# Side-chain changes in a nanobody designed against an HPr protein

The target is an HPr family phosphocarrier protein from the bacterial phylum Lentisphaerota. The site combines a largely hydrophobic helical surface (V16, R17, M20, A48, L49, M52 and A53) with adjoining loops (P11, H12, G13, H15, A55, R57 and L58). The binder is a nanobody of 115 residues.

Target sequence: MASKTVTIQNPHGIHVRPAMLIVKATQGYSGTITVCRPGETEINLNSALALMALALRLGDTVTVCVNGPDEKQKCNEISELIASKFDFPDT

Starting nanobody: QVQLQESGGGLVQAGGSLRLSCAVSGIISDDETMYWYRQAPGKQRELVAIIDFDGETVYADSAKGRFTISRDNTKNTVYLQMDNLKPEDTAVYYCNAFDSRADYWGQGTQVTVSS

Predicted starting complex, target first:
Amino acid sequence: MASKTVTIQNPHGIHVRPAMLIVKATQGYSGTITVCRPGETEINLNSALALMALALRLGDTVTVCVNGPDEKQKCNEISELIASKFDFPDT
Amino acid sequence: QVQLQESGGGLVQAGGSLRLSCAVSGIISDDETMYWYRQAPGKQRELVAIIDFDGETVYADSAKGRFTISRDNTKNTVYLQMDNLKPEDTAVYYCNAFDSRADYWGQGTQVTVSS
């Protein structure tokens, strides 16, 4: 299991479009990817609905947990994506 | 103060349709997200559909292809169109608004689907 804690840096938080992009990045991974707020129950990152229910806003922190093949690399990848500035994309 | 009021519930036969409305009164910020939840007797409340401030939508697997969330900002109202209803859709449906300040809930509207 690999884990990493990140801070939301997107100005509008994790709204629908960012949530769908994050979930899309988890598709095809054979292991499990979960996130949680500090002290809260983990949710599986295969569901945009579950991610949206966390109501993550600018400045919130979450912990990403990955269990499976290349879990450390995948954990870093997903963590960086979650901490992206989706509303100000870098082209 | 923000208030949410659901309407449009009722009794319908399986295969039928209903349109739920959530009227929003008061001031919500421009970045609000609107949610429809449902809770069947003896079950946990579950998220059914989401519509973002951009008009982007997300649906639960149980709702995909049958339910459509939409909003009319001129009427400050969010809708849930429910088609091809099944007995499993029987629940109290709640609308929920979440913005940068607070989490707002309606009182709920009962939907009953008979077989």

Numbering is sequential along each chain and follows no antibody scheme. All structures and changes in binding described here come from computational prediction, not measurement. Each step alters the nanobody and is compared with the working design, the best variant up to that point.

## Step 1: F53T

In CDR2, F53 lies against target H12 and H15. Compared with the working design, the F53T variant ranks lower for predicted binding and is set aside. It has no reliable bound pose. A small polar threonine probably cannot replace the broad surface that a phenyl ring offers the histidines.

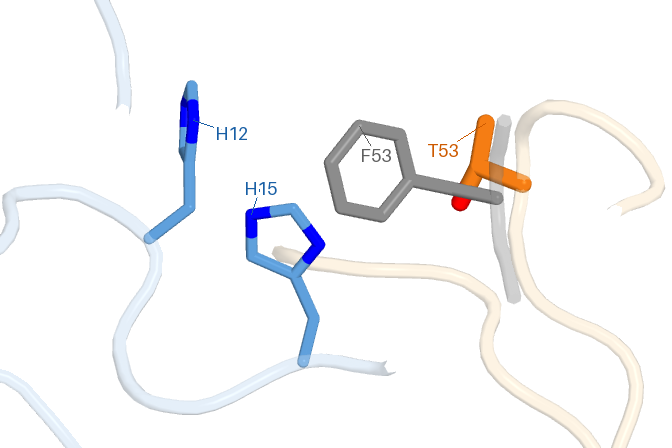
F53T beside H12 and H15, with the old side chain in gray, the new one in orange and target residues in blue. The close-ups each come from a single predicted structure, whose polar contacts are dashed; some don't hold up in repeat predictions, and the text doesn't count them.

## Step 2: V58F

The binder's V58, also in CDR2, rests on target V16, A48 and L49. The V58F variant's predicted affinity decreases, and the change is dropped. Its placement is uncertain, but a plausible reading is that the ring is too bulky for a hydrophobic space that valine already fills.

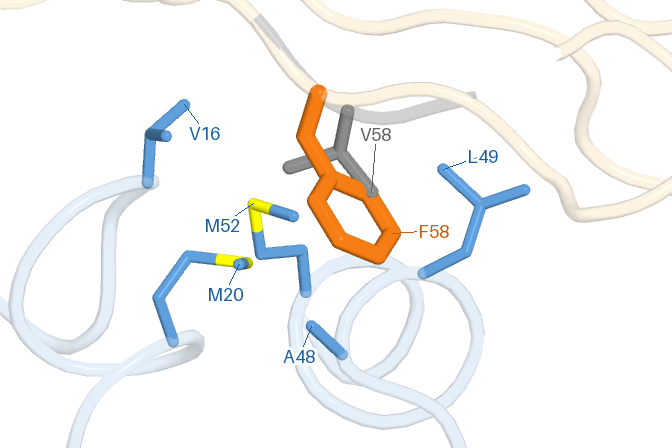
V58F with target V16, M20, A48, L49 and M52.

## Step 3: D52L

The binder's D52, in CDR2, touches target H15 and V16, hydrogen bonding to the histidine and to the valine's backbone. D52L reads as a probable loss in predicted affinity and is not kept. No dependable pose emerges. Leucine is similar in size to aspartate but cannot form side-chain hydrogen bonds, which may explain the loss.

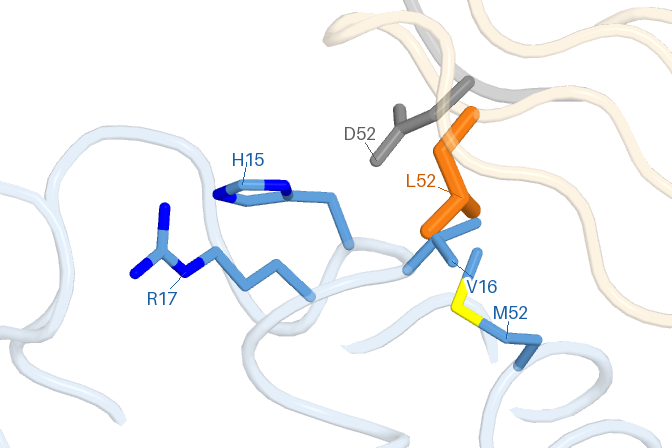
D52L, laid onto the earlier design's pose, with target H15, V16, R17 and M52.

## Step 4: I50V + S100Q

I50 in CDR2 contacts target L49 and M52, while S100 in CDR3 only grazes target R57. In this binder, I50V + S100Q boosts predicted binding, and both changes enter the working design. V50 keeps M52 but gives up L49, and Q100 remains at the fringe of R57. These contacts do not explain the gain, and neither change can be credited alone.

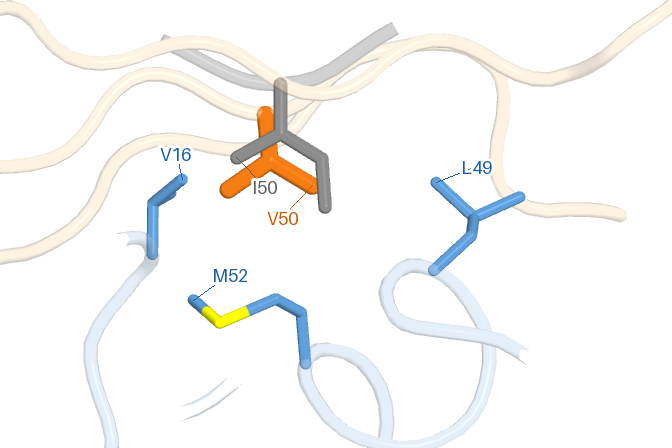
I50V with target V16, L49 and M52.

## Step 5: V50S

The newly installed V50 sits against target M52. The model suggests that V50S leaves affinity far lower than before, so valine stays. The variant cannot be placed with confidence. Serine is smaller and polar, and probably leaves the methionine without a hydrophobic partner here.

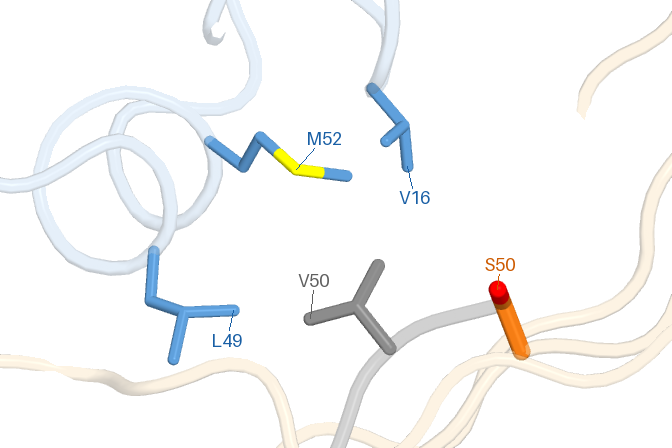
V50S with target V16, L49 and M52.

## Step 6: D52T + F53W

These neighbours account for the binder's hydrogen bonds to target H15 and V16 and its ring contact with H12 and H15. For D52T + F53W, the computed verdict is much worse, and neither is retained. No convincing complex forms in the model. Loss of the carboxylate is a likely contributor, although its effect cannot be separated from that of the larger ring.

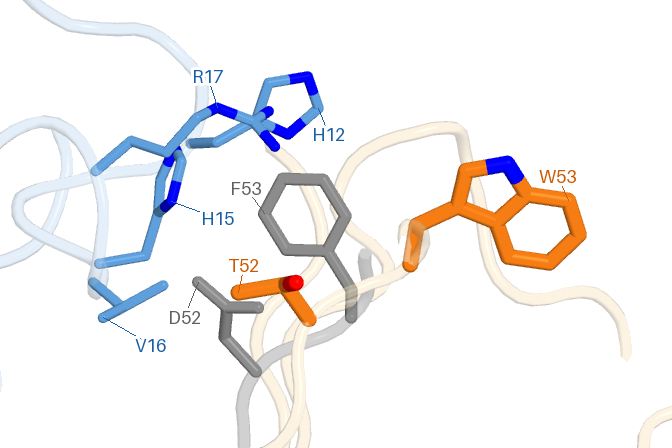
D52T and F53W with target H12, H15, V16 and R17.

## Step 7: D52G

Glycine removes the side chain that bonds to target H15 and the V16 backbone. Against the working design, D52G ranks far lower for predicted binding and is discarded. The pose is again unresolved. Since glycine adds no bulk, missing interactions, perhaps with a looser loop, are a likelier cause than crowding.

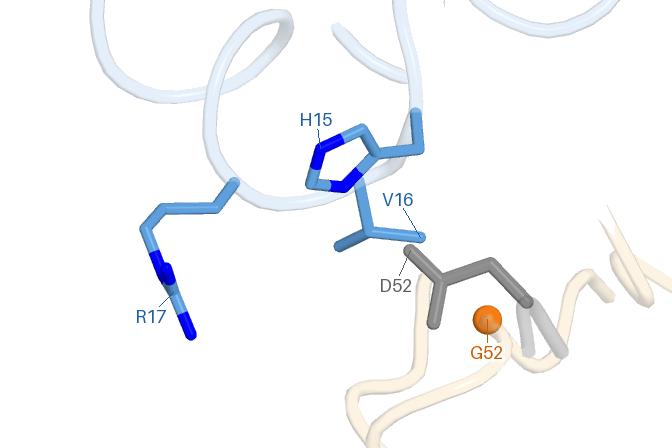
D52G with target H15, V16 and R17.

## Step 8: D54E

D54 in CDR2 makes only marginal contact with target H15. The D54E variant's predicted affinity increases sharply, and it becomes the working design. E54 lies against H15 and forms a salt bridge with target R17. The charge is unchanged, so the benefit probably comes from reach: an extra methylene brings the carboxylate to the arginine.

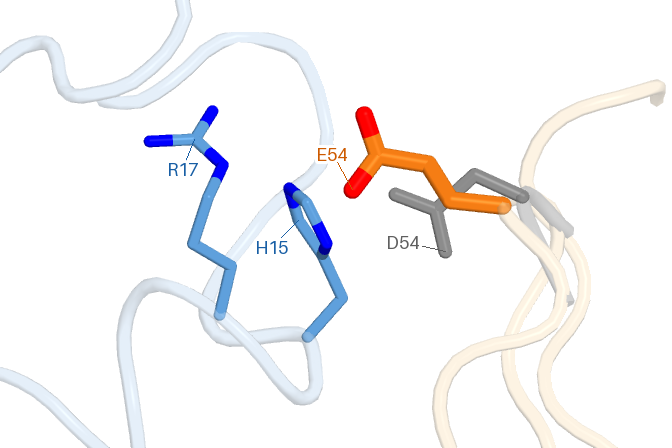
D54E with target H15 and R17.

## Step 9: F53W

Tryptophan now replaces, on its own, the phenylalanine that meets target H12 and H15. F53W amounts to a likely loss in predicted affinity, and F53 is retained. W53 still touches both histidines, and the binder gains contacts from Y35 to target M52 and from Q100 to H12. However, E54 no longer rests on H15, suggesting that the larger ring disturbs its neighbour.

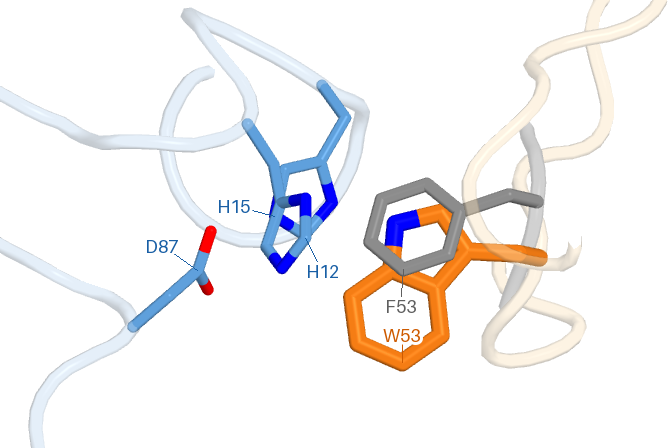
F53W with target H12, H15 and D87.

## Step 10: D52S + F98L

The binder's D52 bonds to target H15 and V16, while F98 in CDR3 lies across target A55 and R57. Together, D52S + F98L greatly reduces predicted binding, and the pair is rejected. There is no trustworthy pose to inspect. The result fits the earlier losses on replacing D52 and says little about leucine at position 98.

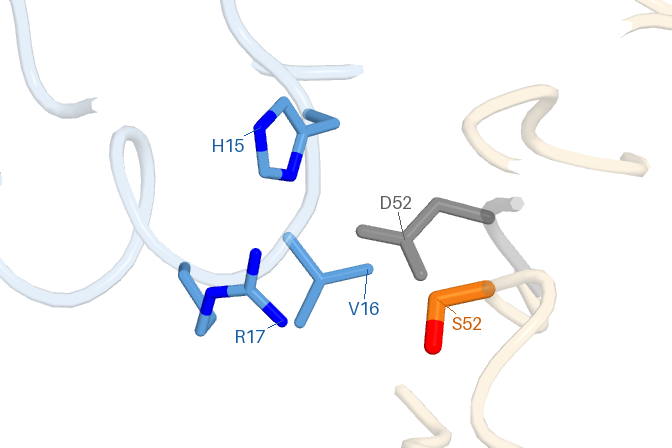
D52S with target H15, V16 and R17.

## Step 11: E54Y

E54 touches target H15 and pairs with R17. The model puts the affinity of E54Y well below that of the working design, which keeps its glutamate. Y54 still contacts H15, but the salt bridge is gone, as are the contacts of F53 with H15 and F98 with target R57. A neutral ring apparently cannot stand in for the charge and may also unsettle the surrounding fit.

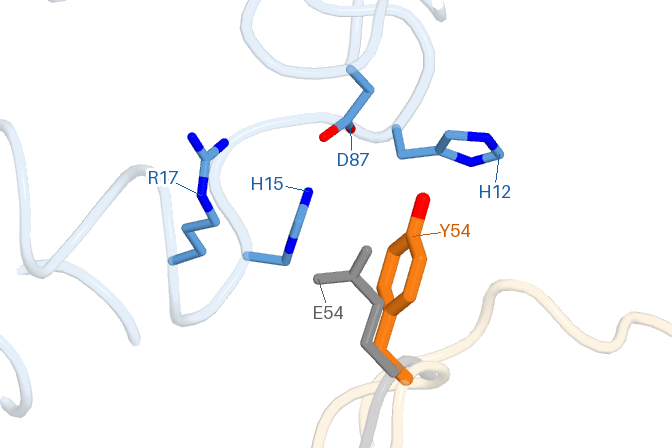
E54Y with target H12, H15, R17 and D87.

## Step 12: T57V

The binder's T57, in CDR2, only brushes target V16 and M20. For T57V, the predicted result is worse, and threonine remains. Valine is just as peripheral, and D99 even gains a backbone hydrogen bond to target R57. The contacts do not account for the loss; the hydroxyl may help to support the nanobody's own structure.

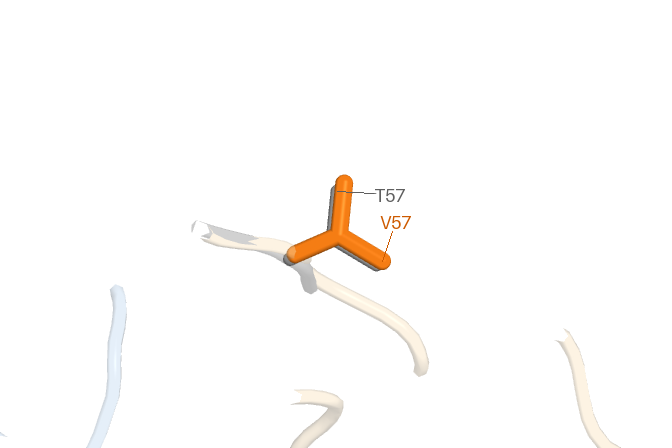
Close-up of T57V, with no target residue near enough to be drawn.

## Step 13: F98V

Here the CDR3 phenylalanine contacting target A55 and R57 is changed alone. F98V ranks above the working design for predicted binding and is carried forward. V98 touches only A55, but the D99 backbone now bonds to R57, Q100 bonds to the backbone of target H12, and Y35 meets target M52. The smaller side chain may let CDR3 settle more closely against the target.

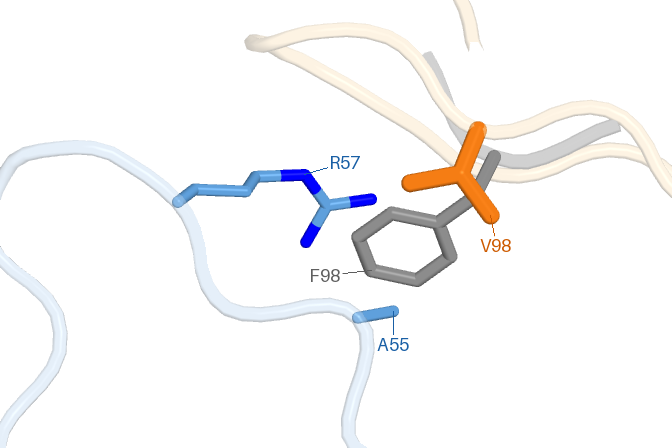
F98V with target A55 and R57.

## Step 14: V50I

This change returns the starting isoleucine to the position where valine contacts target M52. The V50I variant's predicted affinity is roughly maintained, and the working design keeps V50. I50 regains target L49, while the binder's V58 loses target A48, possibly an even trade. Either branched hydrophobic residue appears adequate in this background.

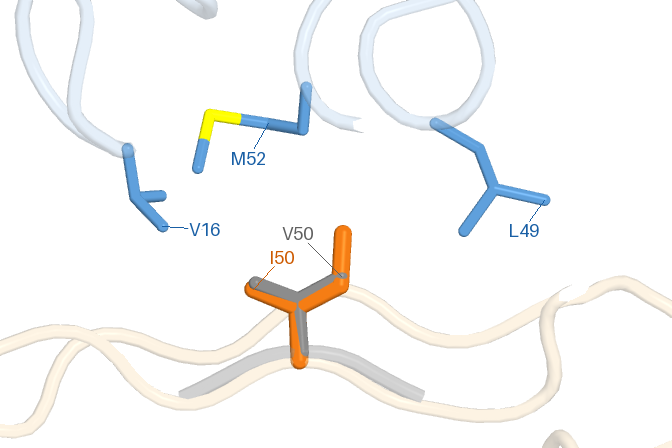
V50I with target V16, L49 and M52.

## Step 15: D52Y

Tyrosine replaces the aspartate bonded to target H15 and the V16 backbone. D52Y points to a large loss in predicted affinity and is not adopted. Once more, the model finds no settled pose. With small, large, polar and nonpolar replacements all faring worse, the likeliest requirement is the short carboxylate itself.

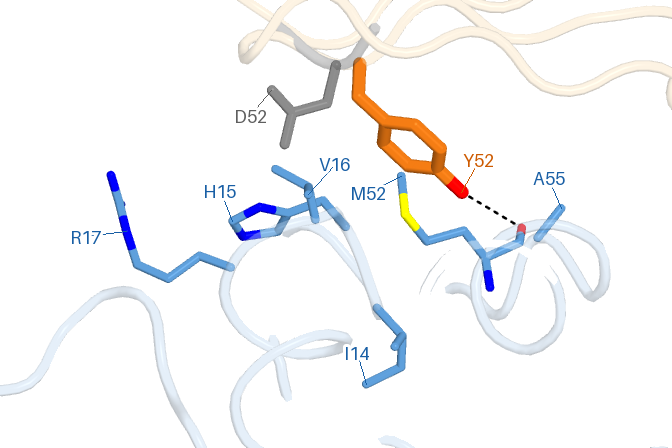
D52Y with target I14, H15, V16, R17, M52 and A55.

## Step 16: Y35G + E56D

Y35 in CDR1 lies on target M52 and hydrogen bonds to its backbone; E56 in CDR2 contacts target V16 and R17. In this binder, Y35G + E56D sharply reduces predicted binding, and both are dropped.

G35 makes no stable contact, and D56 touches V16 and M20 instead of R17. V50 picks up V16, but D52 loses its bond to the V16 backbone, E54 its contact with H15, and D99 its bond to target R57. Removing the tyrosine could loosen the whole interface, though the shorter acid may share responsibility.

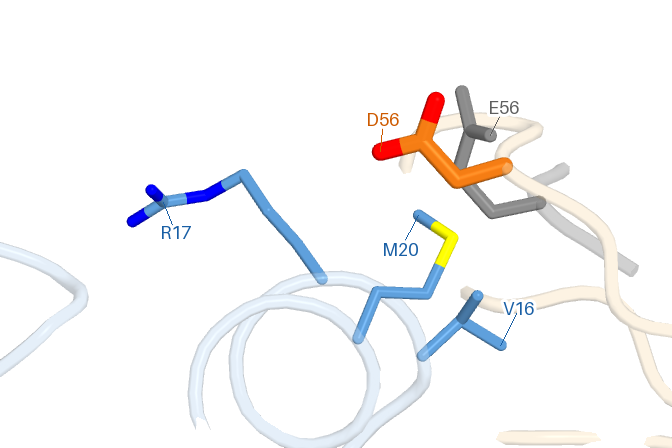
E56D with target V16, R17 and M20.

## Step 17: Q100P + A102N

In CDR3, Q100 now touches target H12 and R57 and bonds to the backbones of target H12 and L58. A102 bonds to R57 through its own backbone. The model suggests that Q100P + A102N leaves affinity about where it was, so the working design stands. P100 and N102 both make backbone hydrogen bonds to R57. Main-chain contacts may therefore matter more here than the glutamine's side chain.

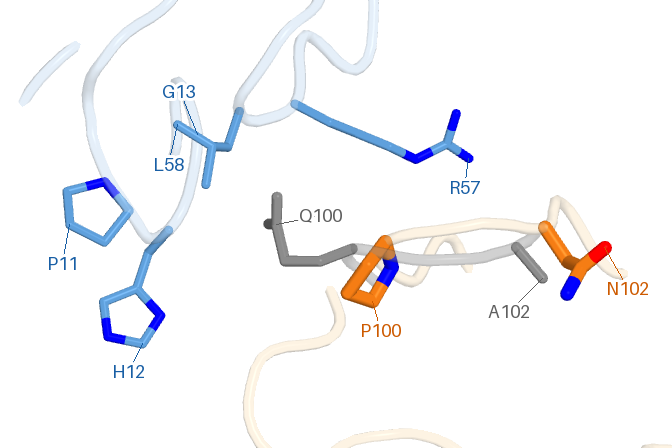
Q100P and A102N with target P11, H12, G13, R57 and L58.

## Step 18: A102D

An acid replaces the alanine whose backbone bonds to target R57. For A102D, the prediction is little or no difference, and alanine stays. D102 preserves that bond without forming a salt bridge, while Q100 loses its bonds to the backbones of target H12 and L58. An acid near an arginine is apparently not enough to ensure a gain.

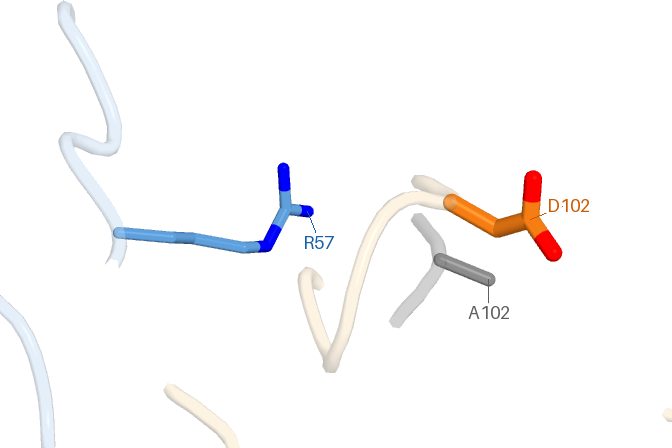
A102D with target R57.

## Step 19: T33G + E54Y

T33 in CDR1 lightly touches target H15 and M52, while E54 contacts H15 and pairs with R17. Beside the working design, T33G + E54Y ranks far lower for predicted binding and is set aside.

G33 has no lasting contact, and Y54 meets target H15 and D87 without a salt bridge. The binder's D31 loses its hydrogen bond and contact with H12, and F53 leaves H15. E54Y alone already causes a large predicted loss, so the effect of T33G remains unclear.

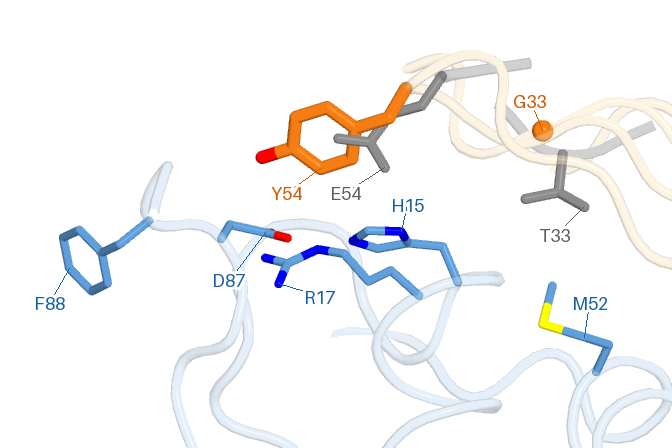
T33G and E54Y with target H15, R17, M52, D87 and F88.

## The resulting design: I50V + D54E + F98V + S100Q

The best design is the one reached at step 13. It ranks far above the starting nanobody for predicted binding, and its interface is modelled with confidence.

Final nanobody: QVQLQESGGGLVQAGGSLRLSCAVSGIISDDETMYWYRQAPGKQRELVAVIDFEGETVYADSAKGRFTISRDNTKNTVYLQMDNLKPEDTAVYYCNAVDQRADYWGQGTQVTVSS

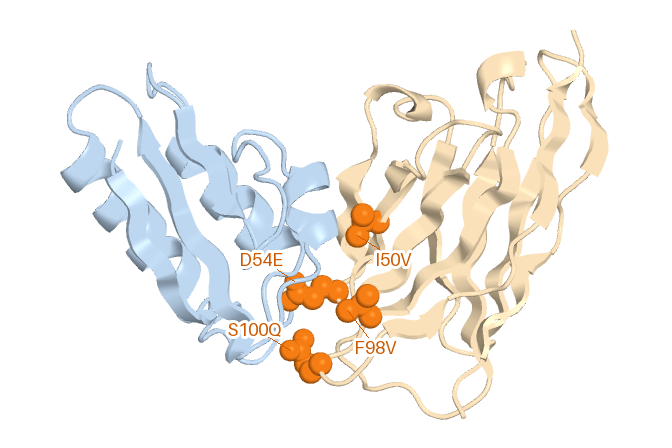
The final complex, with the target in pale blue, the binder in pale orange and side chains that differ from the start as orange spheres.

## What the predictions favor against this target

Around target H12, H15, V16 and R17, the predictions favor a precise CDR2 arrangement. Binder position 52 needs aspartate to bond to H15 and the V16 backbone, position 53 prefers phenylalanine against the histidines, and position 54 wants a glutamate long enough to reach R17. Replacing D52, putting threonine or tryptophan at 53, or exchanging E54 for tyrosine is best avoided.

On the hydrophobic surface of target V16, A48, L49 and M52, compact nonpolar side chains are favored: valine or isoleucine at binder position 50, and valine at 58. Serine at the former and phenylalanine at the latter lower predicted binding. The binder's Y35 and E56 are worth keeping, though they are tested only together, as is its T57. Binder D31 on target H12 and framework L47 on target L49 and A53 also contribute contacts but are never varied.

Near target A55 and R57, the predictions prefer valine to phenylalanine at binder position 98, probably because it lets the CDR3 backbone bond to the target. Positions 100 and 102 tolerate the replacements tried, with no predicted benefit over glutamine and alanine.